# Nanobody variants against a Streptomyces Zn ribbon-like protein

Target, a putative RNA-binding Zn ribbon-like protein from Streptomyces (possibly one domain): MLINHDTRCALDAVVDLVNTAPDGEEPDRLPDVAALSDFVSRNAISDVGALGKRELAAVLATRSRFVEVFAATDTPSAAELLNAMVAAAGTTPQLTDHDGYDWHVHYFAPGASIADHLAADGGMALAFLLVAGERERLRRCEAPDCRRAFVDLSRNRSRRYCDSRTCGNRLHVAAYRARRREAGGLGSGDGLQRQGPQVQPSDA

Starting nanobody, numbered sequentially along the chain: DVQLQASGGGSVQAGGSLRLSCVASQNLNTFLLLGWYRQVPGSQRERVALIFFQLTKYAGSVEGRFTISRDNAKNSIYLQMNNLKPEDSAVYYCRAWGSDSYWGQGTQVTVSS

Co-folded model of the target and the binder:
Amino acid sequence: MLINHDTRCALDAVVDLVNTAPDGEEPDRLPDVAALSDFVSRNAISDVGALGKRELAAVLATRSRFVEVFAATDTPSAAELLNAMVAAAGTTPQLTDHDGYDWHVHYFAPGASIADHLAADGGMALAFLLVAGERERLRRCEAPDCRRAFVDLSRNRSRRYCDSRTCGNRLHVAAYRARRREAGGLGSGDGLQRQGPQVQPSDA
Amino acid sequence: DVQLQASGGGSVQAGGSLRLSCVASQNLNTFLLLGWYRQVPGSQRERVALIFFQLTKYAGSVEGRFTISRDNAKNSIYLQMNNLKPEDSAVYYCRAWGSDSYWGQGTQVTVSS
Repeated sequence: MLINHDTRCALDAVVDLVNTAPDGEEPDRLPDVAALSDFVSRNAISDVGALGKRELAAVLATRSRFVEVFAATDTPSAAELLNAMVAAAGTTPQLTDHDGYDWHVHYFAPGASIADHLAADGGMALAFLLVAGERERLRRCEAPDCRRAFVDLSRNRSRRYCDSRTCGNRLHVAAYRARRREAGGLGSGDGLQRQGPQVQPSDA
Repeated sequence: DVQLQASGGGSVQAGGSLRLSCVASQNLNTFLLLGWYRQVPGSQRERVALIFFQLTKYAGSVEGRFTISRDNAKNSIYLQMNNLKPEDSAVYYCRAWGSDSYWGQGTQVTVSS
């Protein structure tokens, strides 16, 4: 699936925001204003105003709405969530010159808060996915110990893991070790892992 | 099973005004895009006006003369058409869509010189 740079950046910020929410044993990764400041910096969000407790609370509310969009089971339900979120933000996303081919999101929000910017830009980016019939690309990682949200931008909607280089690799290493335990049956020797996956399984 | 019922077309002299209405059978917020299109016989249906969230966009030929709006309480989409010209004569269709697209049945607008 091909999408423009601004839409991809907005989707990355939404995914990052969703993944700060507590999930099972995972703690809330936006517990305070310092964490919010780190979030703004790592997503390269410019022209933000002062960050305080009111702004944090508004970002957390926006986060909850995006979590619901990822969980939505049909497009009308997701559309209601997105419409409510963008209306509450009070900002106006801008459509660009490729009406018949691609939608472009432009961030023009003088005086808007960081929460309003996230809701407008993220909401518009998600709406483009829904209009394209691509709601099923909003997924959670299938690795056993990872429930991270991601957007599957693969050509055949075949991506199962949030990061194939980490979560996908951890599954391959775990499957290799399980086959070795089955084949070996011994309690000593290779049951110890002295280094990470990059050093290889024992050369057995 | 979404139904869109368009109305408000008619005949008017150049320079006149008409207001088109389109009533949806369900909450407009279940759609992401709302719009009006028009078609003259033998031509492709062309986009006239569009609502995406709070953003509106118009074809260059109607900008400044036409206004699209919505009323969520009435599940209705409107097109206010001012300073009408003979070249605005067409069948006008409302459209509402998310992943699936739904069209009204059309309403004829005829502008005489």

All structures and outcomes here were predicted by computation, and none was measured.

## 1. N29Y+L32R+L50E+L55H

The starting design was the first template, or running best. Its Asn29 hydrogen-bonded to target Glu80 and Asn83, while Leu32 lay against target Ala79, Ala127, Leu130 and Val131. Binder Leu50 met target Trp103, and Leu55 met target Pro93 and Leu95.

The variant's predicted affinity sank far below the template's. It could not be placed reliably, probably because charged or polar groups replaced leucines facing nonpolar surface.

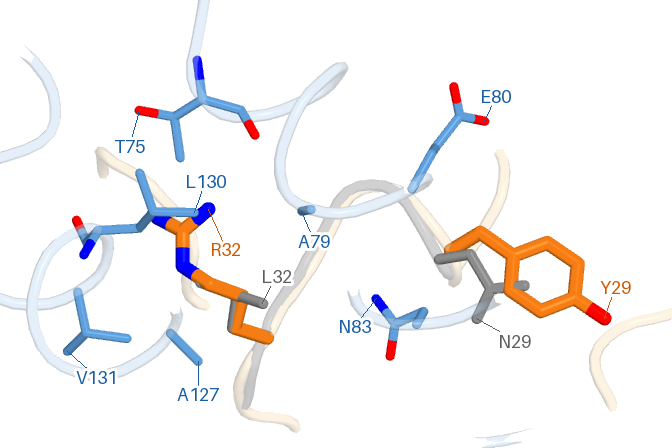
L32R and N29Y overlaid on the template's pose near target Glu80, Asn83 and Leu130, with old side chains gray, new ones orange and target residues blue. Throughout, dashed lines are the polar contacts of just the one model drawn; the discussion ignores those that don't recur across predictions.

## 2. L33Y+L55I

Binder Leu33, in CDR1, touched target Trp103 and Val131. Leu55, in CDR2, rested on target Pro93 and Leu95.

Computed binding was much weaker, and no dependable pose emerged. The contacts did not explain so large a loss or show which mutation caused it.

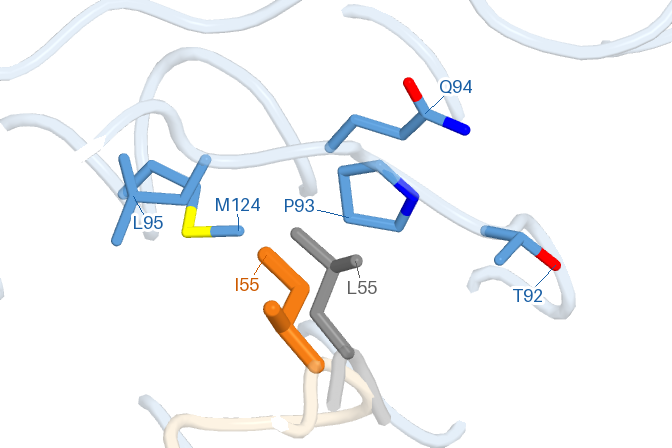
L55I beside target Pro93, Leu95 and Met124.

## 3. F53M+S99G

Binder Phe53, in CDR2, sat among the helical target residues Leu82, Asn83, Val86, Met124 and Ala127. Ser99, in CDR3, only grazed the target.

The pair seemed to help predicted binding, and this variant became the template. Met53 kept the phenylalanine's partners, and Gly99 brushed target Thr75. Binder Gln54 gained target Val86 and Trp97 gained target Leu130, although Thr30 lost target Glu80. A flexible nonpolar chain may have settled between the helices more easily than a ring, but the mutations were not tested separately.

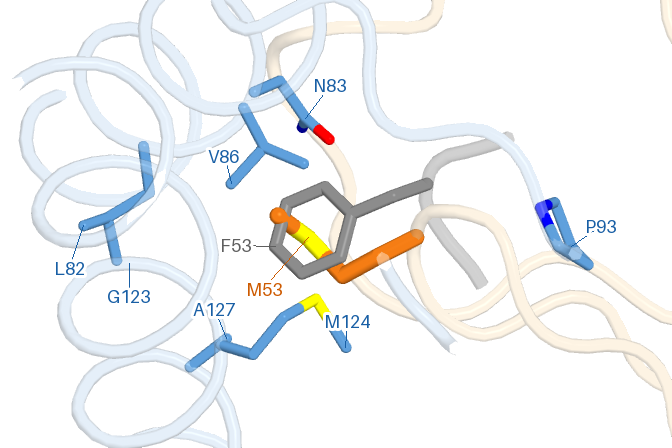
F53M among target Leu82, Asn83, Val86, Met124 and Ala127.

## 4. L33I+M53L

Binder Leu33 now leaned on target Val131, and Met53 occupied the patch around target Val86 and Met124.

Predicted affinity rose above the template's, and both mutations were carried forward. Each new residue kept its predecessor's contacts, while binder Gln54 also reached target Ala87. Leucine may have filled the patch with less loss of flexibility than methionine, though Ile33 could also have contributed.

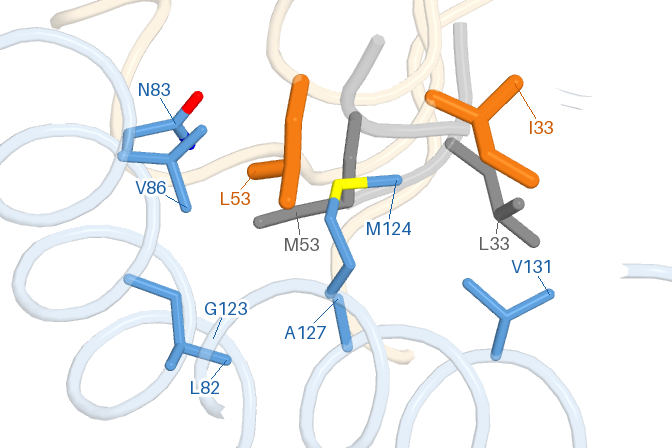
M53L and L33I with target Leu82, Val86, Met124 and Val131.

## 5. N29L+Q54I

Binder Asn29 touched target Glu80 and Asn83 and hydrogen-bonded to both through its backbone. Gln54 lay against target Val86 and Ala87.

The calculation gave weaker binding, so the template stayed. Leu29 preserved the backbone bonds but no longer nestled against Glu80. Ile54 exchanged Ala87 for target Pro93, and binder Leu55 lost target Leu95. Leucine may have suited the polar surroundings poorly, or CDR2 may have shifted unfavorably.

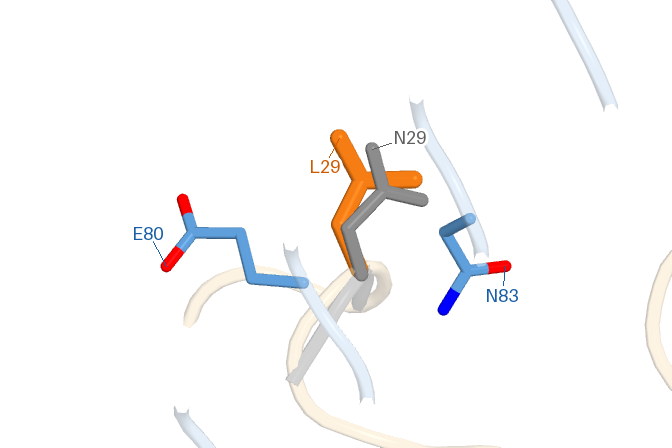
N29L beside target Glu80 and Asn83.

## 6. F31S+L32F

In CDR1, the backbone of binder Phe31 hydrogen-bonded to target Asn83. Leu32 sat against target Ala79, Ala127, Leu130 and Val131.

These mutations seemed to hurt modelled binding badly, and the nanobody adopted a different pose. Ser31 hydrogen-bonded to target Asn4 and Thr7 and touched Phe128, while Phe32 met target Leu2, Ile3 and Asn4. The ring may have been too large for the leucine's site, although removing Phe31 could also have reshaped the loop.

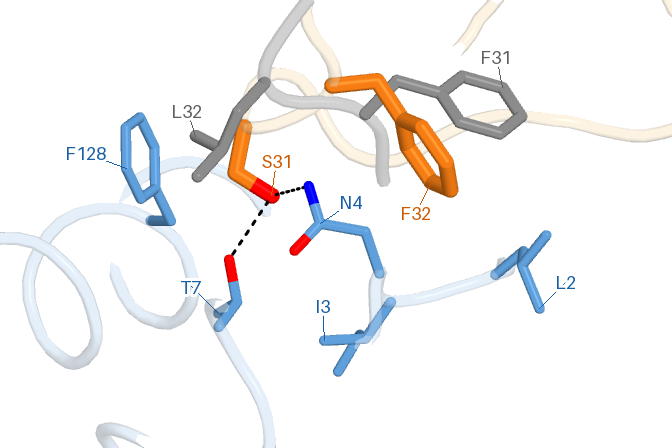
L32F and F31S near target Leu2, Ile3, Asn4, Thr7 and Phe128, with the old binder overlaid on the new pose.

## 7. K57T+G98D

Binder Lys57 only skimmed target Trp103, and Gly98 made glancing contact with target Thr75 and Pro76.

Expected affinity fell far below the template's. Thr57 reached target Leu95 and Asp98 reached Pro76, but binder Asn29 lost close contact with target Glu80, and Thr30 lost Pro76. The aspartate may have displaced CDR1, and the added negative charge may have suited a site bearing Glu80 and Asp97 poorly.

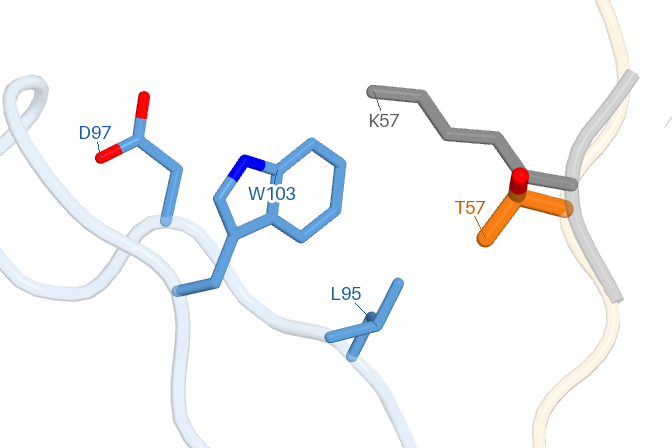
K57T near target Leu95, Asp97 and Trp103.

## 8. N29D+L53D

Binder Asn29 lay against target Glu80 and Asn83. Leu53 filled the largely nonpolar patch around target Leu82, Val86 and Met124.

Binding was computed to be much weaker, with no trustworthy placement. Both mutations were plausible causes, since Asp29 would face another acid and Asp53 would have to shed water to enter a hydrophobic site.

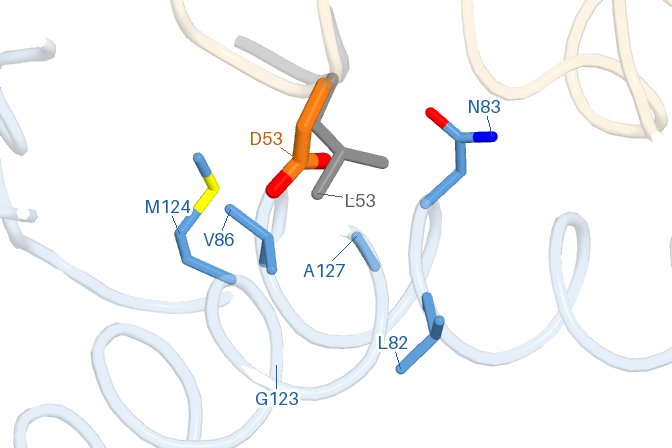
L53D overlaid on the template's pose among target Leu82, Val86, Met124 and Ala127.

## 9. L53Y+G98L

Binder Leu53 bridged the target helices bearing Val86 and Met124, while Gly98 brushed target Thr75 and Pro76.

The pair appeared very harmful to predicted binding and left the pose uncertain. Phenylalanine had fitted at 53, so tyrosine's hydroxyl was a likelier problem than its ring. An effect of Leu98 could not be excluded.

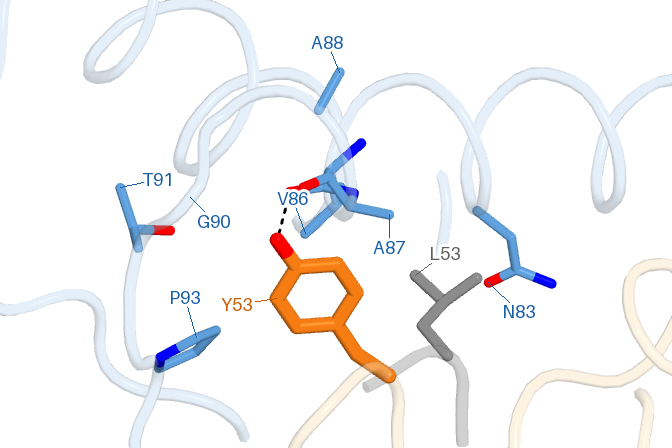
L53Y near target Asn83, Val86, Ala87 and Pro93.

## 10. L32I+L53R+K57F+G99Y

Binder Leu32 and Leu53 covered adjoining nonpolar patches that met at target Ala127. Lys57 and Gly99 lightly touched target Trp103 and Thr75, respectively.

Modelled affinity dropped far below the template's, and no reliable complex formed. Arg53 was the leading suspect because it brought a charge to hydrophobic surface, but the other mutations clouded that reading.

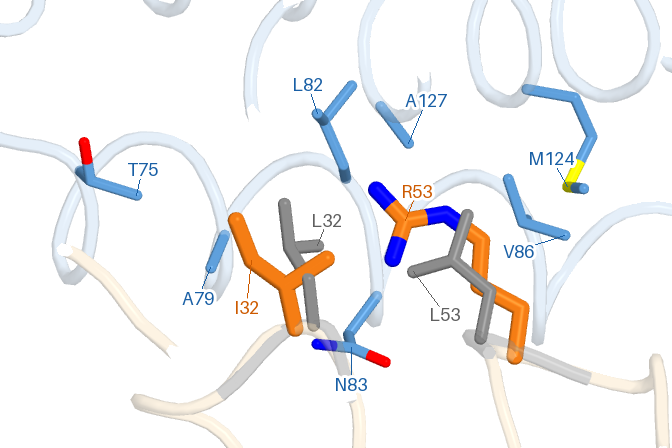
L53R and L32I overlaid on the template's pose near target Ala79, Leu82, Val86 and Ala127.

## 11. F31E+L53T+Q54N+G98A

Binder Phe31 made a backbone hydrogen bond to target Asn83. Leu53 and Gln54 shared target Val86, and Gly98 lay loosely by target Pro76.

The prediction was much weaker binding, without a settled pose. Threonine was probably too short and polar to replace Leu53, and Glu31 added an acid to the loop near target Glu80.

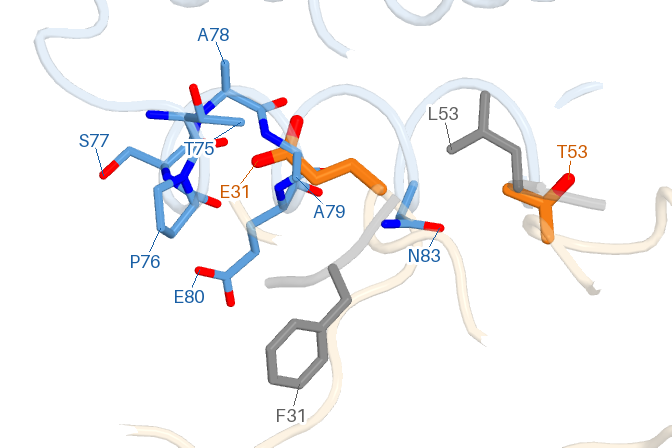
L53T and F31E overlaid on the template's pose near target Pro76, Glu80 and Asn83.

## 12. N27D+L32A+I33L+L55M

Binder Asn27 hydrogen-bonded to target Glu80. Leu32 covered the patch around target Leu130, Ile33 touched target Val131, and Leu55 met target Pro93, Gln94, Leu95 and Met124.

Together these seemed to damage predicted binding severely, and the placement was unreliable. Ala32 probably left a cavity, and Asp27 may have repelled Glu80. Leu33 was a less likely cause, having appeared in earlier templates.

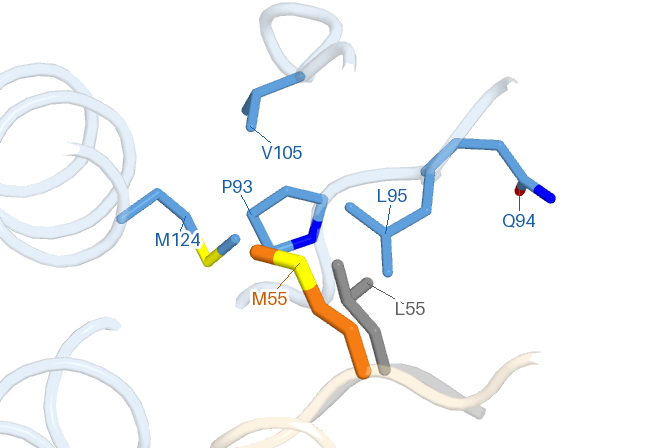
L55M beside target Pro93, Gln94, Leu95 and Met124.

## 13. Q54V+L55Y+W97Q+G98R

Binder Gln54 touched target Val86 and Ala87, and Leu55 lay along target Pro93, Gln94, Leu95 and Met124. In CDR3, Trp97 rested on target Thr75, Leu130 and Val131, while Gly98 grazed target Thr75 and Pro76.

Predicted affinity climbed above the template's, making this variant the new template. Val54 kept Ala87, Tyr55 covered Pro93 and Leu95, and Arg98 settled against Thr75 and Pro76. Gln97 only brushed Val131. Binder Asn27 lost its hydrogen bond to target Glu80, Asn29 loosened from that residue, and Phe52 lost Val131.

A ring against proline and a long chain at 98 may have outweighed these losses, though no single mutation could be credited.

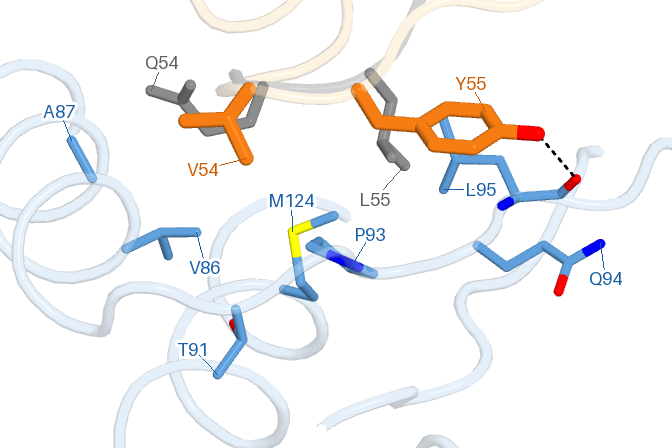
L55Y and Q54V with target Val86, Ala87, Pro93 and Leu95.

## 14. Y55S+K57Y

Binder Tyr55 lay on target Pro93 and Leu95, and Lys57 skimmed target Thr96 and Asp97.

Computed binding weakened. Ser55 hydrogen-bonded to the Pro93 backbone and still touched Leu95, while Tyr57 reached target Trp103. These gains apparently did not make up for the nonpolar surface lost with the ring at 55.

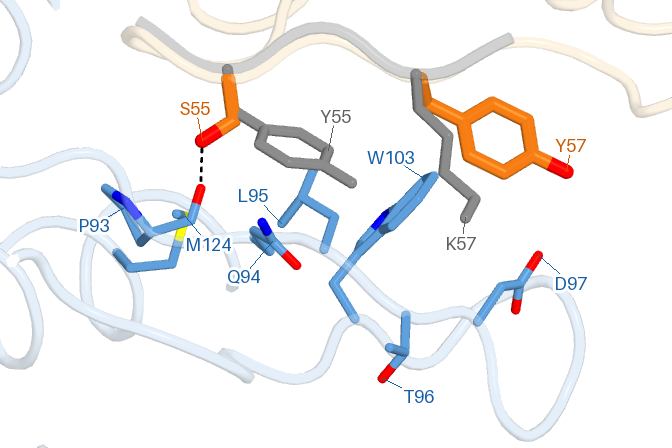
Y55S and K57Y near target Pro93, Leu95, Asp97 and Trp103.

## 15. L50P+F52N

Binder Leu50 and Phe52, in CDR2, both touched target Trp103. Phe52 also met target Met124, Ala127 and Phe128.

The pair looked strongly detrimental to modelled binding, and no credible pose remained. Asparagine was probably too small and polar for this aromatic patch, and proline may have distorted the strand leading into the loop.

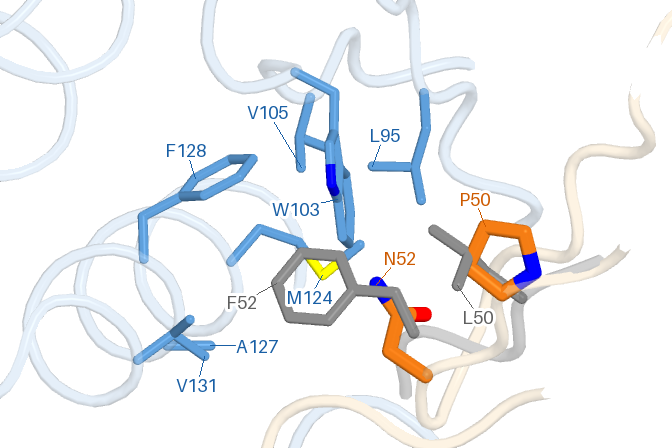
F52N and L50P overlaid on the template's pose near target Trp103, Met124 and Phe128.

## 16. T30S+F52V+Y55R+K57R

Binder Thr30 touched target Pro76, and Phe52 spanned target Trp103, Met124, Ala127 and Phe128. Tyr55 covered target Pro93 and Leu95, while Lys57 made only light contact.

Expected affinity ended far below the template's. Ser30 kept Pro76, but Val52 lost Ala127 and Phe128. Arg55 made only fleeting contacts, and Arg57 held none consistently. Removing both aromatic rings probably left too little nonpolar packing.

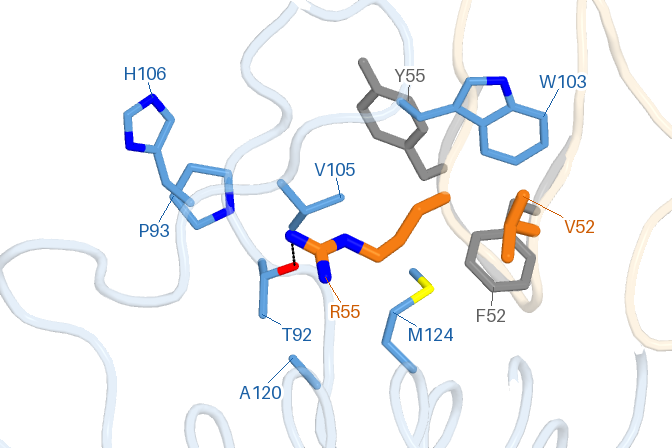
Y55R and F52V near target Pro93, Trp103, His106 and Met124.

## 17. L32I+I33F

Binder Leu32 sat against target Ala79, Leu82, Ala127, Leu130 and Val131. Ile33 also touched Val131.

Computed binding was essentially unaltered, and the template was retained. Ile32 kept all the leucine's partners, whereas Phe33 had no lasting target contact. Binder Phe52 regained Val131, and Gln97 hydrogen-bonded to that residue's backbone, perhaps offsetting the loss. Isoleucine's fit here suggested that L32I had not driven the drop in variant 10.

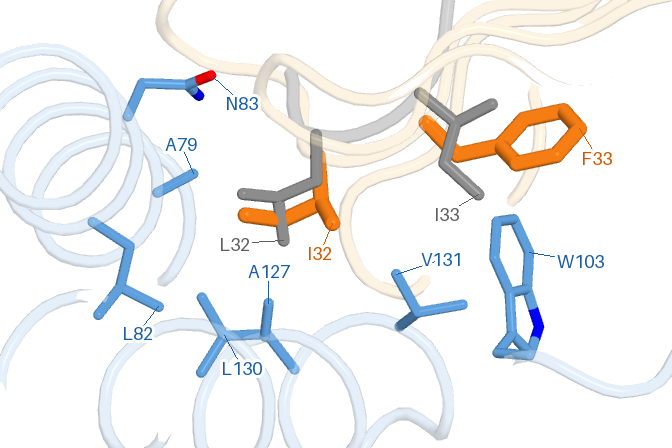
L32I and I33F near target Ala79, Leu82, Leu130 and Val131.

## 18. L32R+L53I

Binder Leu32 occupied the patch around target Leu130, and Leu53 touched target Asn83, Val86, Met124 and Ala127.

The mutations seemed to hurt predicted binding greatly, and the nanobody found no convincing position. As in variant 1, Arg32 would have buried a charge among nonpolar residues. Ile53 was never tested without it, so its effect remained unknown.

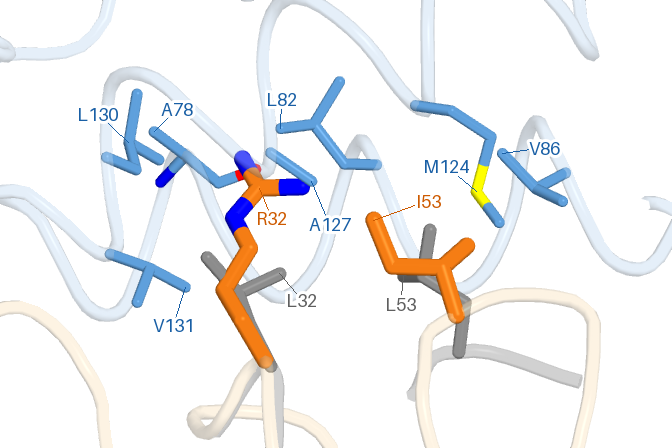
L32R and L53I overlaid on the template's pose near target Leu82, Val86, Ala127 and Leu130.

## Best design and target preferences

Variant 13 was the best overall, with a confidently modelled interface and far better predicted binding than the start. It carried L33I+F53L+Q54V+L55Y+W97Q+G98R+S99G.

Final sequence: DVQLQASGGGSVQAGGSLRLSCVASQNLNTFLILGWYRQVPGSQRERVALIFLVYTKYAGSVEGRFTISRDNAKNSIYLQMNNLKPEDSAVYYCRAQRGDSYWGQGTQVTVSS

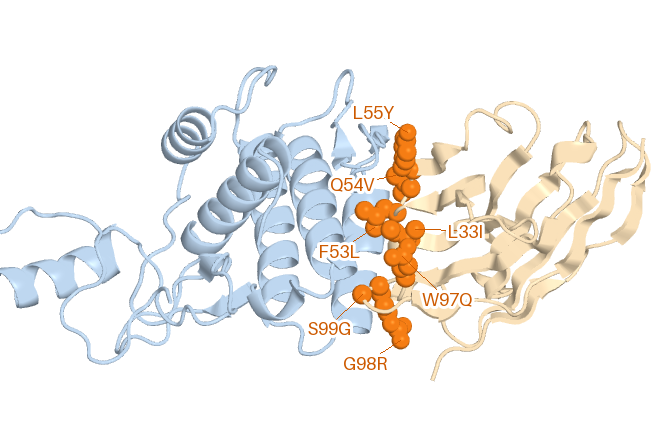
The whole final complex, with the target pale blue, the binder pale orange and side chains that differ from the start as orange spheres.

The predictions favored a hydrophobic core at binder positions 32, 52 and 53, set against the target helices around Ala127. Position 32 took leucine or isoleucine. Position 52 did best as phenylalanine, which shared target Trp103 with binder Leu50. Position 53 accommodated phenylalanine, methionine or leucine, with leucine in the best design.

Around that core, the favored design had Tyr55 over target Pro93 and Leu95, Val54 on target Ala87, and Arg98 by target Thr75 and Pro76. The backbone of binder Asn29 and Phe31 supplied hydrogen bonds to the target's polar Glu80 and Asn83 patch.

The predictions argued against charge at 32 or 53, polar groups at 53, smaller side chains at 32, 52 or 55, and added acids near target Glu80. Every variant combined mutations, so these preferences for individual positions remained inferences.